Helical minibinder designs against the Finegoldia alkaline-shock protein

A methionine, the second of an adjacent pair near the end of a helix, marked this site on the alkaline-shock protein from Finegoldia. Nearby lay a second helix bearing both aliphatic and acidic side chains. The target sequence may represent a single domain of the protein.

Target sequence: MNNKFNNGSVKISNDIISLIAAEACMEVEGVKAIMTPQSEKVNIQKGAQKSVIIEILDNAVNVRAHIEVDSEYNIKDVCYKVQKKIKENIGMMTGLVVINVDVVCEKISI

Starting binder sequence: MSEKEIIEFVKRFLRILEMLIDKENYDEEDVEEVIKLFIMSAKSLDKEDRKKSIKIFISRMEASGKFEKFKKQFIKKLKEFQ

Modelled complex:
């Protein structure tokens, strides 16, 4: 039985998964930037892995993302929408199952 | 899927490709893998949405100057799935 979305014969680099997750963060209204855990802004092309930590086990993905949120938005709502968007985009684009998404607001911008 | 949703579906893959190609020393295997991911994802759509997605993907690749190196081979691969 060959399932291309869940078959180990499809090898997806962590760079691609990190880019998908980082891009998903930026799709959410209220997200100003992706961040390191040290509250440093990250250029997605150069440092998505510093902002988005990916762990893959048996086609399951755990994600931790660090973001800056615009102060005009409800932080909890933005973080929830980011969690949802990351799960949706990784699942839709890769077929991998996302088990857990932790979103950490590192900075609130005015 | 609405036409807007199909366009956004395609644009997500194109944005990933652009971010990869903009890297100073990008890996061509990663670019090929994104194309494979698009094809696999499009297969999960019903026939009409899949055809629209592929058509839009090709059109936007042709309109962009960023994909010139990959354009011919990837358009051929995409047309095989229409």
């Amino acid at each position: 039985m060959n399932n291309k979305f869940n078959n180990g014969s499809v090898k997806i680099s962590n760079d691609i998964i990190s880019l998908i997750a980082a891009e998903a963060c930026m799709e959410v209204e209220g997200v100003k930037a992706i961040m390191t855990p040290q509250s440093e802004k990250v250029n997605i092309q150069k440092g998505a892995q510093k902002s988005v930590i990916i762990e893959i086990l048996d086609n399951a993905v755990n994600v931790r993302a660090h973001i800056e949120v615009d102060s005009e938005y409800n932080i909890k709502d933005v973080c929830y929408k980011v969690q949802k968007k990351i799960k949706e985009n990784i699942g839709m684009m890769t077929g991998l199952v996302v088990i857990n998404v932790d979103v950490v607001c590192e900075k609130i911008s005015i | 899927m609405s036409e807007k949703e199909i366009i956004e579906f395609v644009k997500r893959f194109l944005r990933i490709l652009e971010m990869l190609i903009d890297k100073e020393n990008y890996d061509e295997e990663d670019v090929e893998e994104v194309i494979k991911l698009f094809i696999m994802s499009a297969k999960s759509l019903d026939k009409e949405d899949r055809k629209k997605s592929i058509k839009i993907f090709i059109s936007r690749m042709e309109a962009s100057g960023k994909f010139e190196k990959f354009k011919k081979q990837f358009i051929k691969k995409l047309k095989e799935f229409q």

Nothing was measured: the structures were predicted, and each substitution's effect was inferred from the model's assessment of the interface.

The 82-residue binder faced the target with its first two helices. Helix 1 lay against the target's methionine pair, M92 and M93, and the helix carrying L19, I20, E23 and E27. Helix 2 reached target I12, S13 and I16. Every substitution was made in the binder, and each design was built on and compared with the baseline, the best design up to that point.

Design 1. R15->K replaced a helix 1 arginine that formed a salt bridge with target E23. The design was about as likely to bind, by the model, and was not kept. Lysine still touched E23 without the salt bridge, suggesting that this ion pair contributed little.

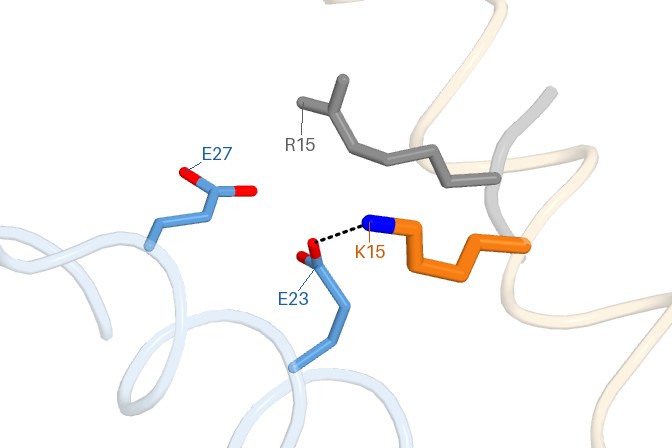
R15->K beside target E23 and E27, with the old side chain gray, the new one orange and target residues blue. These views use one predicted model apiece and draw its polar contacts as dashes; the text follows the consensus of the predictions, so the two can differ.

Design 2. R12->K and M19->I in helix 1 came with K72->P in helix 4. R12 had paired with target E27, hydrogen-bonded to N89 and rested against M92 and M93. M19 had touched target L19, E23, I44 and Q45, while K72 had no steady partner. This was a better predicted binder and became the baseline. K12 and I19 kept those partners, and P72 made no lasting contact. Binder E33 gained a hydrogen bond to target S13, while binder D30 lost its own but no longer sat near the like-charged target D15. Binder K23 lost its salt bridge to D15. No single substitution could be credited.

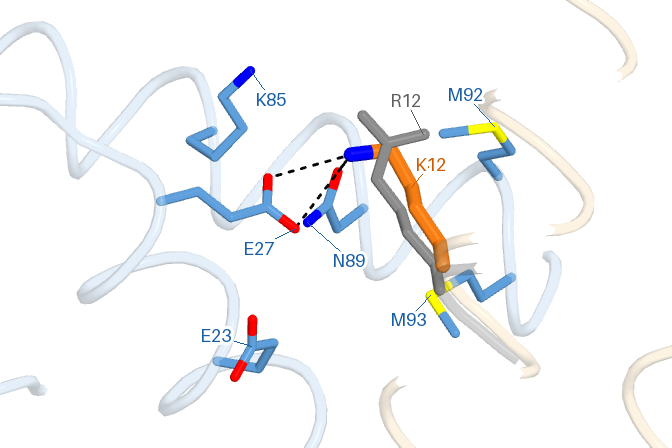
R12->K among target E27, K85, N89, M92 and M93.

Design 3. I16->R, E33->F and K43->F were combined. Binder I16 had nestled against target L19, I20 and E23, E33 had touched I12 and I16 and hydrogen-bonded to S13, and K43 had no regular contact. Predicted binding was far worse, and the model could not place the binder reliably. A charge in the aliphatic patch or a ring at the polar S13 contact could each have been responsible.

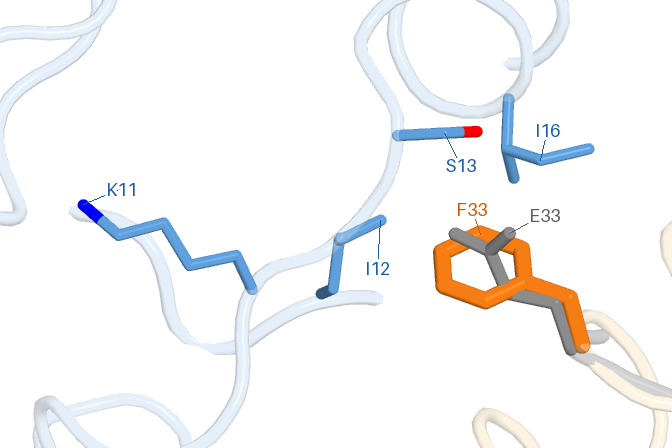
E33->F near target I12, S13 and I16, with the variant laid onto the earlier design's pose.

Design 4. L20->I altered a helix 1 residue touching target I16 and L19, and M40->Q a helix 2 residue touching N3. The prediction hardly moved, so the baseline stayed. The new isoleucine retained only L19, and the glutamine met V10. Both positions seemed to tolerate replacements of similar size.

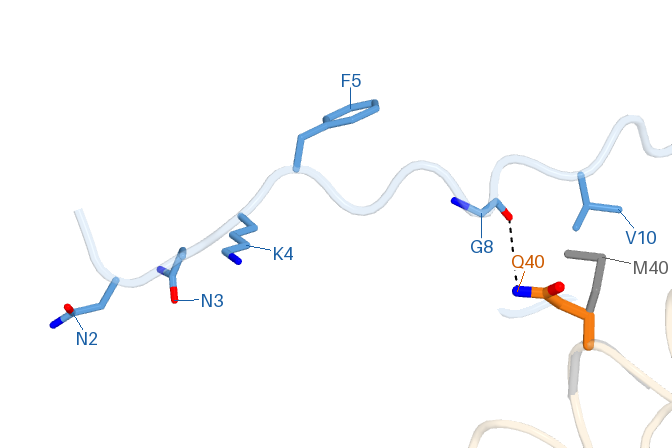
M40->Q near target N3 and V10.

Design 5. I16->F, D30->F and E33->H introduced rings. Binder I16 had contacted target L19, I20 and E23, D30 had touched target I16, and E33 had bonded to S13. The design was far less likely to bind, by the model, and yielded no trustworthy arrangement. Crowding was plausible but could not be traced to one substitution.

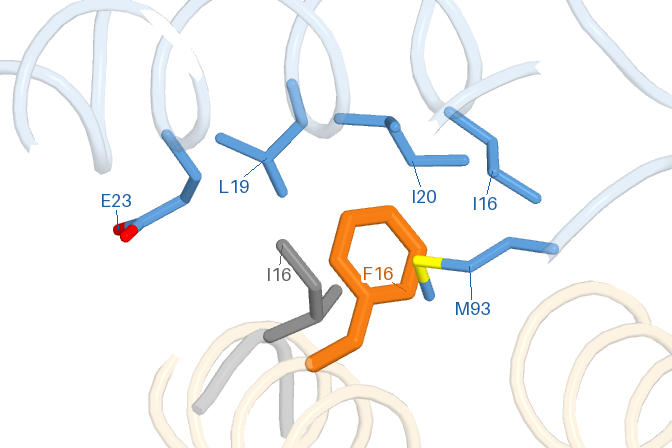
I16->F beside target L19, I20, E23 and M93.

Design 6. L20->F and E33->W enlarged residues that flanked target I16, the first also touching L19 and the second I12 and S13. A much poorer predicted binder resulted. F20 added contact with target D15, and W33 still touched I12 and I16, but the S13 hydrogen bonds vanished, as did the bond from binder K12 to target N89. The rings may have been too bulky for the helices to seat as before.

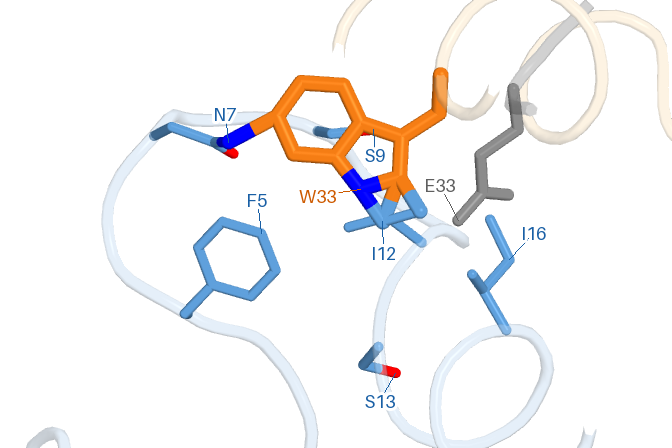
E33->W near target I12, S13 and I16.

Design 7. L20->Y, K36->Y and L37->I were made together. L20 had touched target I16 and L19, K36 had no steady partner, and L37 had rested on I12 of a target strand. The design was predicted to bind worse. Y36 hydrogen-bonded to the backbone of target S9 and I37 reached I12 and I16, but binder D30 and V34 lost touch with target I16. The new side chains may have displaced helix 2 from that residue.

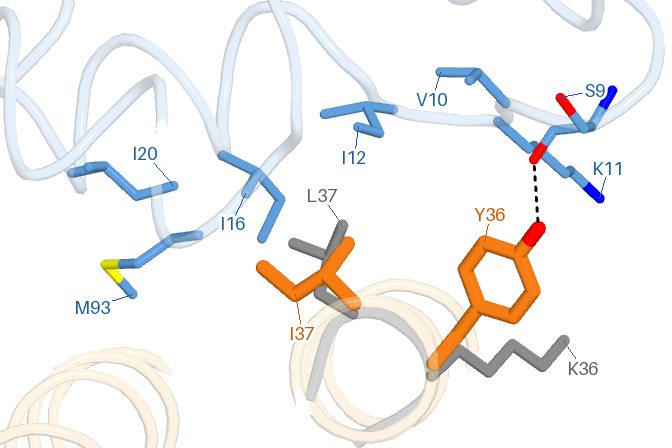
L37->I and K36->Y near target S9, I12 and I16.

Design 8. S41->V removed a helix 2 hydroxyl that hydrogen-bonded to the backbone of target M92 and M93. Predicted binding was essentially unchanged, and the substitution was dropped. Valine only grazed M92, M93 and T94, so those bonds appeared dispensable.

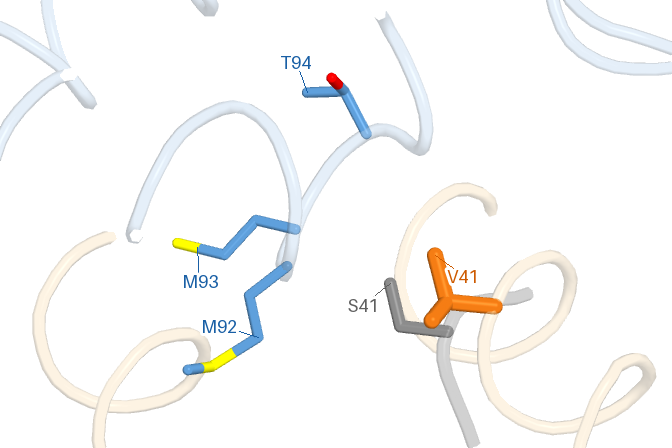
S41->V beside target M92, M93 and T94.

Design 9. F13->V, E33->V and L37->F changed the residues that had met target M93, S13 and I12, respectively. By the model, binding became far less likely. V13 scarcely reached M93, and V33 touched target I16 without bonding to S13. F37 spread across I12, M93 and T94, but its ring evidently did not make up for the accompanying changes.

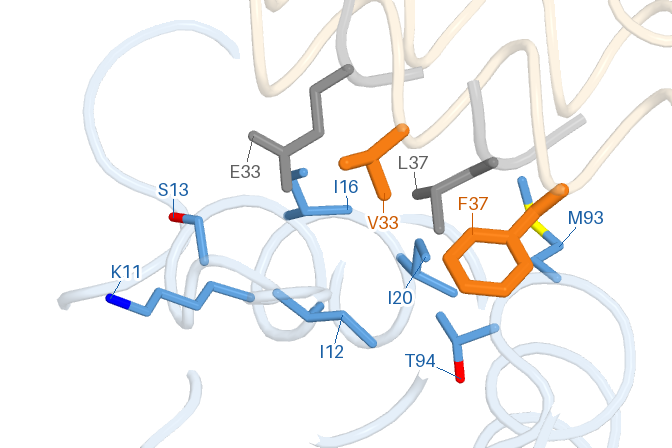
L37->F and E33->V among target I12, S13, I16, M93 and T94.

Design 10. F13->W alone enlarged the helix 1 ring lying against target M93. This made a poorer predicted binder. Tryptophan still touched M93, but binder E33 lost its hydrogen bond to the S13 side chain. The position seemed to need phenylalanine's particular fit, which a larger aromatic did not reproduce.

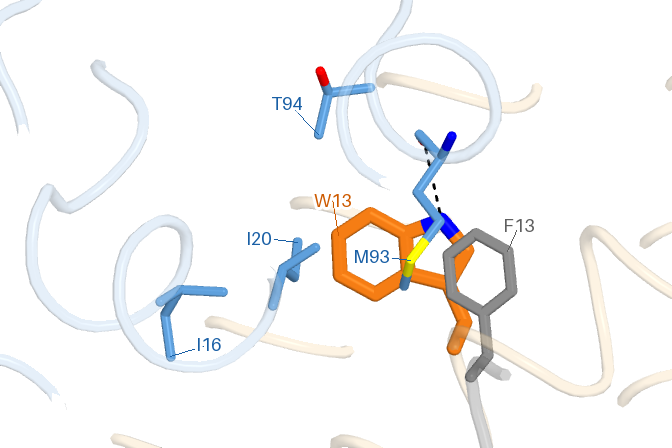
F13->W among target I16, I20, M93 and T94.

Design 11. E33->D shortened the acid bonded to target S13, and L37->F enlarged the leucine against I12. The pair was predicted to bind worse. D33 merely brushed target K11 and I16, while F37 lay against I16 and T94 instead of I12. Aspartate probably lacked the reach for S13, though the ring could equally have caused the decline.

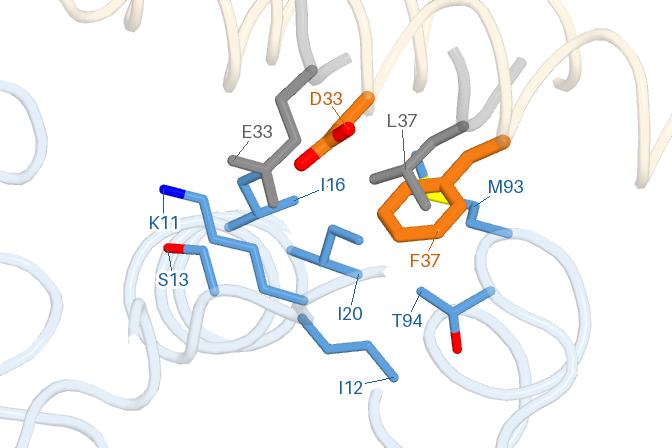
L37->F and E33->D near target K11, I12, S13, I16 and T94.

Design 12. F13->M, I19->T and L37->I were combined. F13 had touched target M93, I19 had spanned L19, E23, I44 and Q45, and L37 had met I12. The model rated binding far less likely. M13 kept M93, but T19 held only L19 and Q45, and I37 traded I12 for M93. Binder F9 also left target M92. Thinner hydrophobic packing across the interface was a likely cause.

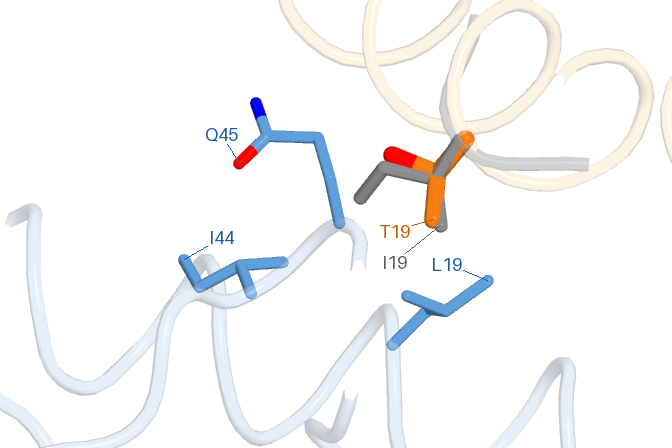
I19->T beside target L19, I44 and Q45, with the old binder laid onto the new pose.

Design 13. F13->H, I19->M and K36->Q replaced the ring on target M93, the isoleucine between target L19 and I44, and a lysine with no steady partner. Predicted binding was worse. All three positions kept their contact patterns, while binder S41 lost its bond to the M92 backbone, so the contacts explained little. A polar histidine may have suited M93 poorly, but its effect was not isolated.

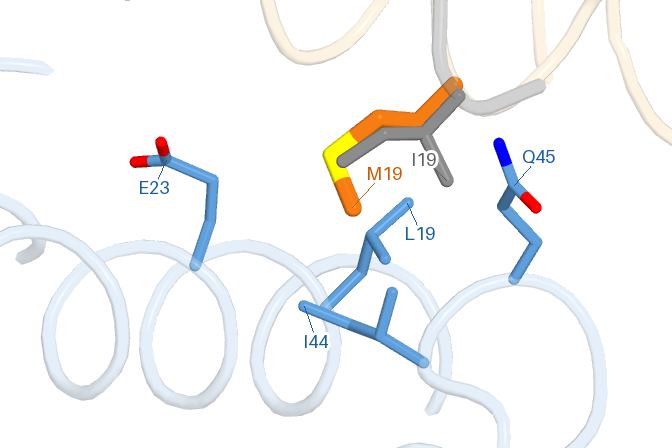
I19->M among target L19, E23, I44 and Q45.

Design 14. K36->L replaced a helix 2 lysine that had no consistent target contact. The design was neither a better nor a poorer predicted binder and was set aside. Leucine reached target V10, but extra hydrophobic contact at this edge apparently added little.

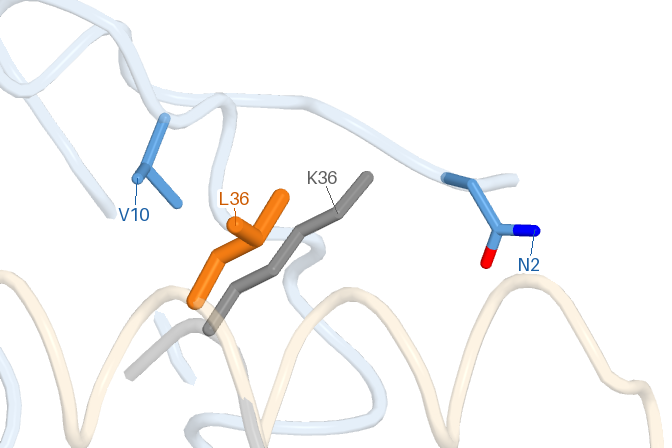
K36->L near target N2 and V10.

Design 15. F13->A removed the ring against target M93, and K23->L replaced a loop lysine touching Q45. The design was predicted to bind far worse. L23 still touched Q45, whereas A13 hardly reached M93, and binder S41 lost its bonds to the target backbone. The missing ring was the likelier cause, given the other results at position 13.

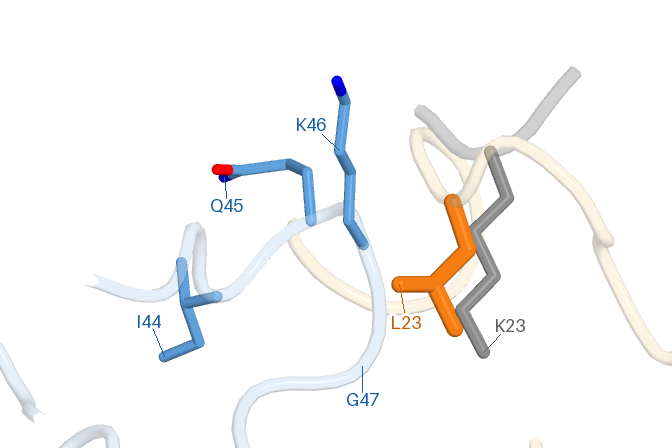
K23->L near target I44, Q45 and K46.

Design 16. R15->K was paired with E33->S. R15 had touched target E23, and E33 had touched I12 and I16 and bonded to S13. The likelihood of binding stayed about level in the model, and the baseline stood. K15 kept E23, and S33 hydrogen-bonded to the backbone of target K11. Binder D30 took over bonding to S13, and binder E29 paired with target K4, which may have compensated for the lost glutamate.

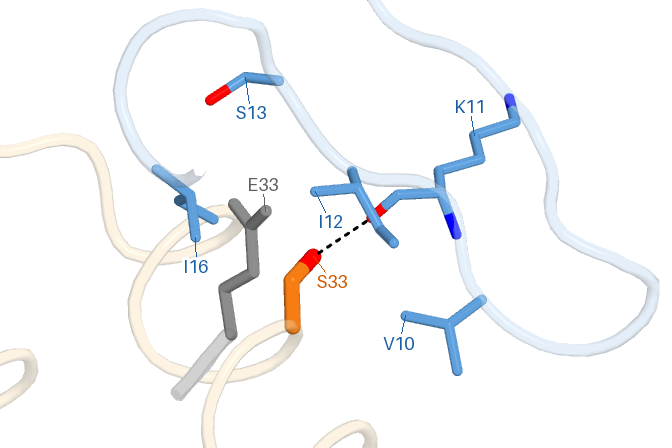
E33->S beside target K11, I12, S13 and I16.

Design 17. E33->S, K36->A and M40->F all lay in helix 2, where E33 had bonded to target S13, K36 had no steady partner, and M40 had touched N3. The result was a comparable predicted binder and was not carried forward. The polar rearrangement of design 16 recurred. A36 met target V10 and F40 reached N7, T94 and G95, without evident net benefit.

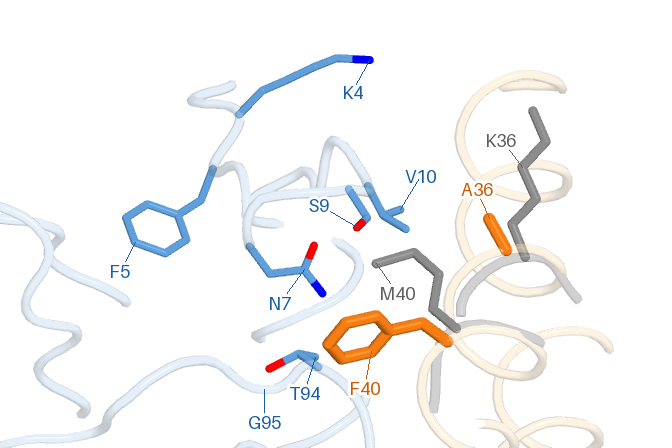
M40->F and K36->A near target N7, V10, T94 and G95.

Design 18. K23->R changed the loop residue touching target Q45, and D30->S the helix 2 acid touching target I16. The design was more likely to bind, by the model, and both substitutions entered the baseline. R23 formed a salt bridge with target D15 and a hydrogen bond to the Q45 backbone, while S30 only skimmed I16. Arginine's long, branched end could have tied those two parts of the target together, and serine removed a negative charge from the neighborhood of D15. Their contributions were not separated.

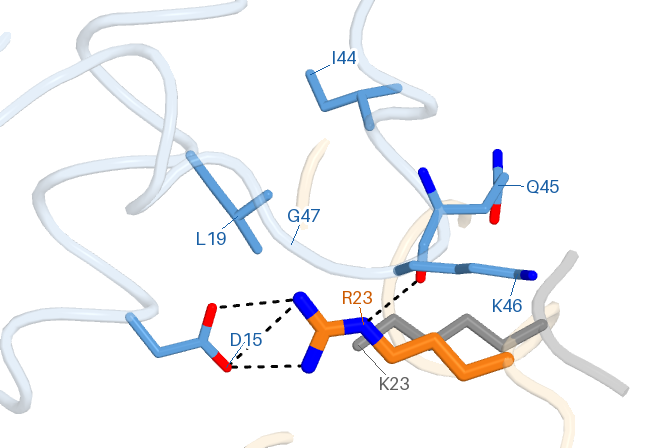
K23->R among target D15, I44, Q45 and K46.

Design 19. F9->M replaced the helix 1 ring resting on target M92. This design was predicted to bind better and became the baseline. M9 kept the same partner, while binder M40 lost contact with target T94 and S41 lost its bond to the M93 backbone. The contacts did not explain the gain, though a flexible methionine may have fitted M92 more closely.

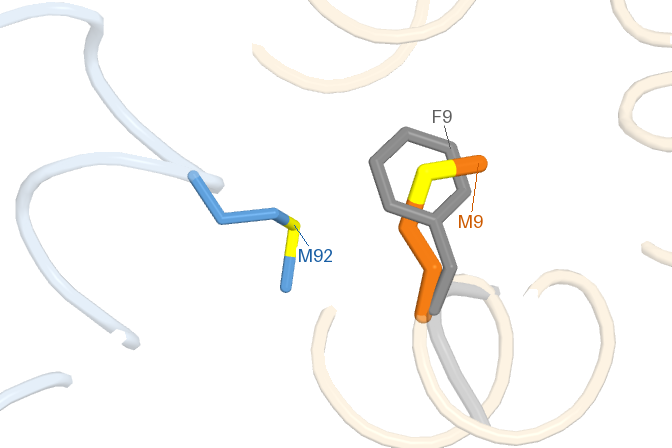
F9->M against target M92.

Design 19 was the best overall, carrying F9->M, R12->K, M19->I, K23->R, D30->S and K72->P. It was a far better predicted binder than the starting design, and the model was confident of its interface.

Final binder sequence: MSEKEIIEMVKKFLRILEILIDRENYDEESVEEVIKLFIMSAKSLDKEDRKKSIKIFISRMEASGKFEKFKPQFIKKLKEFQ

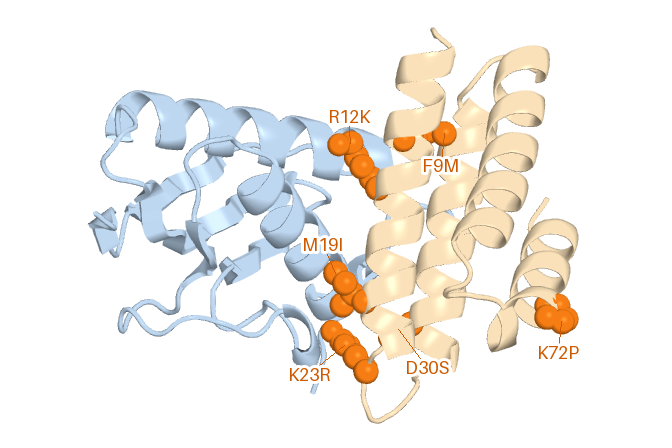
The final complex, with the target pale blue, the binder pale orange and side chains that differ from the start as orange spheres.

The predictions favored a closely fitted hydrophobic core. Target M92 was best served by methionine at binder position 9, and M93 by phenylalanine at 13. Every design replacing F13 fared worse, although only tryptophan was tested alone. Aliphatic binder residues at 16, 19 and 20 covered the target helix around L19, while V34 and L37 met target I16 and I12.

Around that core, the favored design placed positive side chains opposite target acids: K12 at E27, R15 at E23 and R23 at D15, with a small neutral serine at 30. Binder position 33 suited a hydrogen-bonding residue, either glutamate reaching target S13 or serine reaching the K11 backbone while D30 bonded to S13. Positions 15, 36, 40 and 41 tolerated the changes seen in the level designs but offered no predicted gain.

The predictions argued against rings at binder positions 16, 20, 33 and 37, arginine at 16, threonine at 19, valine or aspartate at 33, and isoleucine at 37. All of these appeared only alongside other substitutions, so each remained a caution rather than an established cause.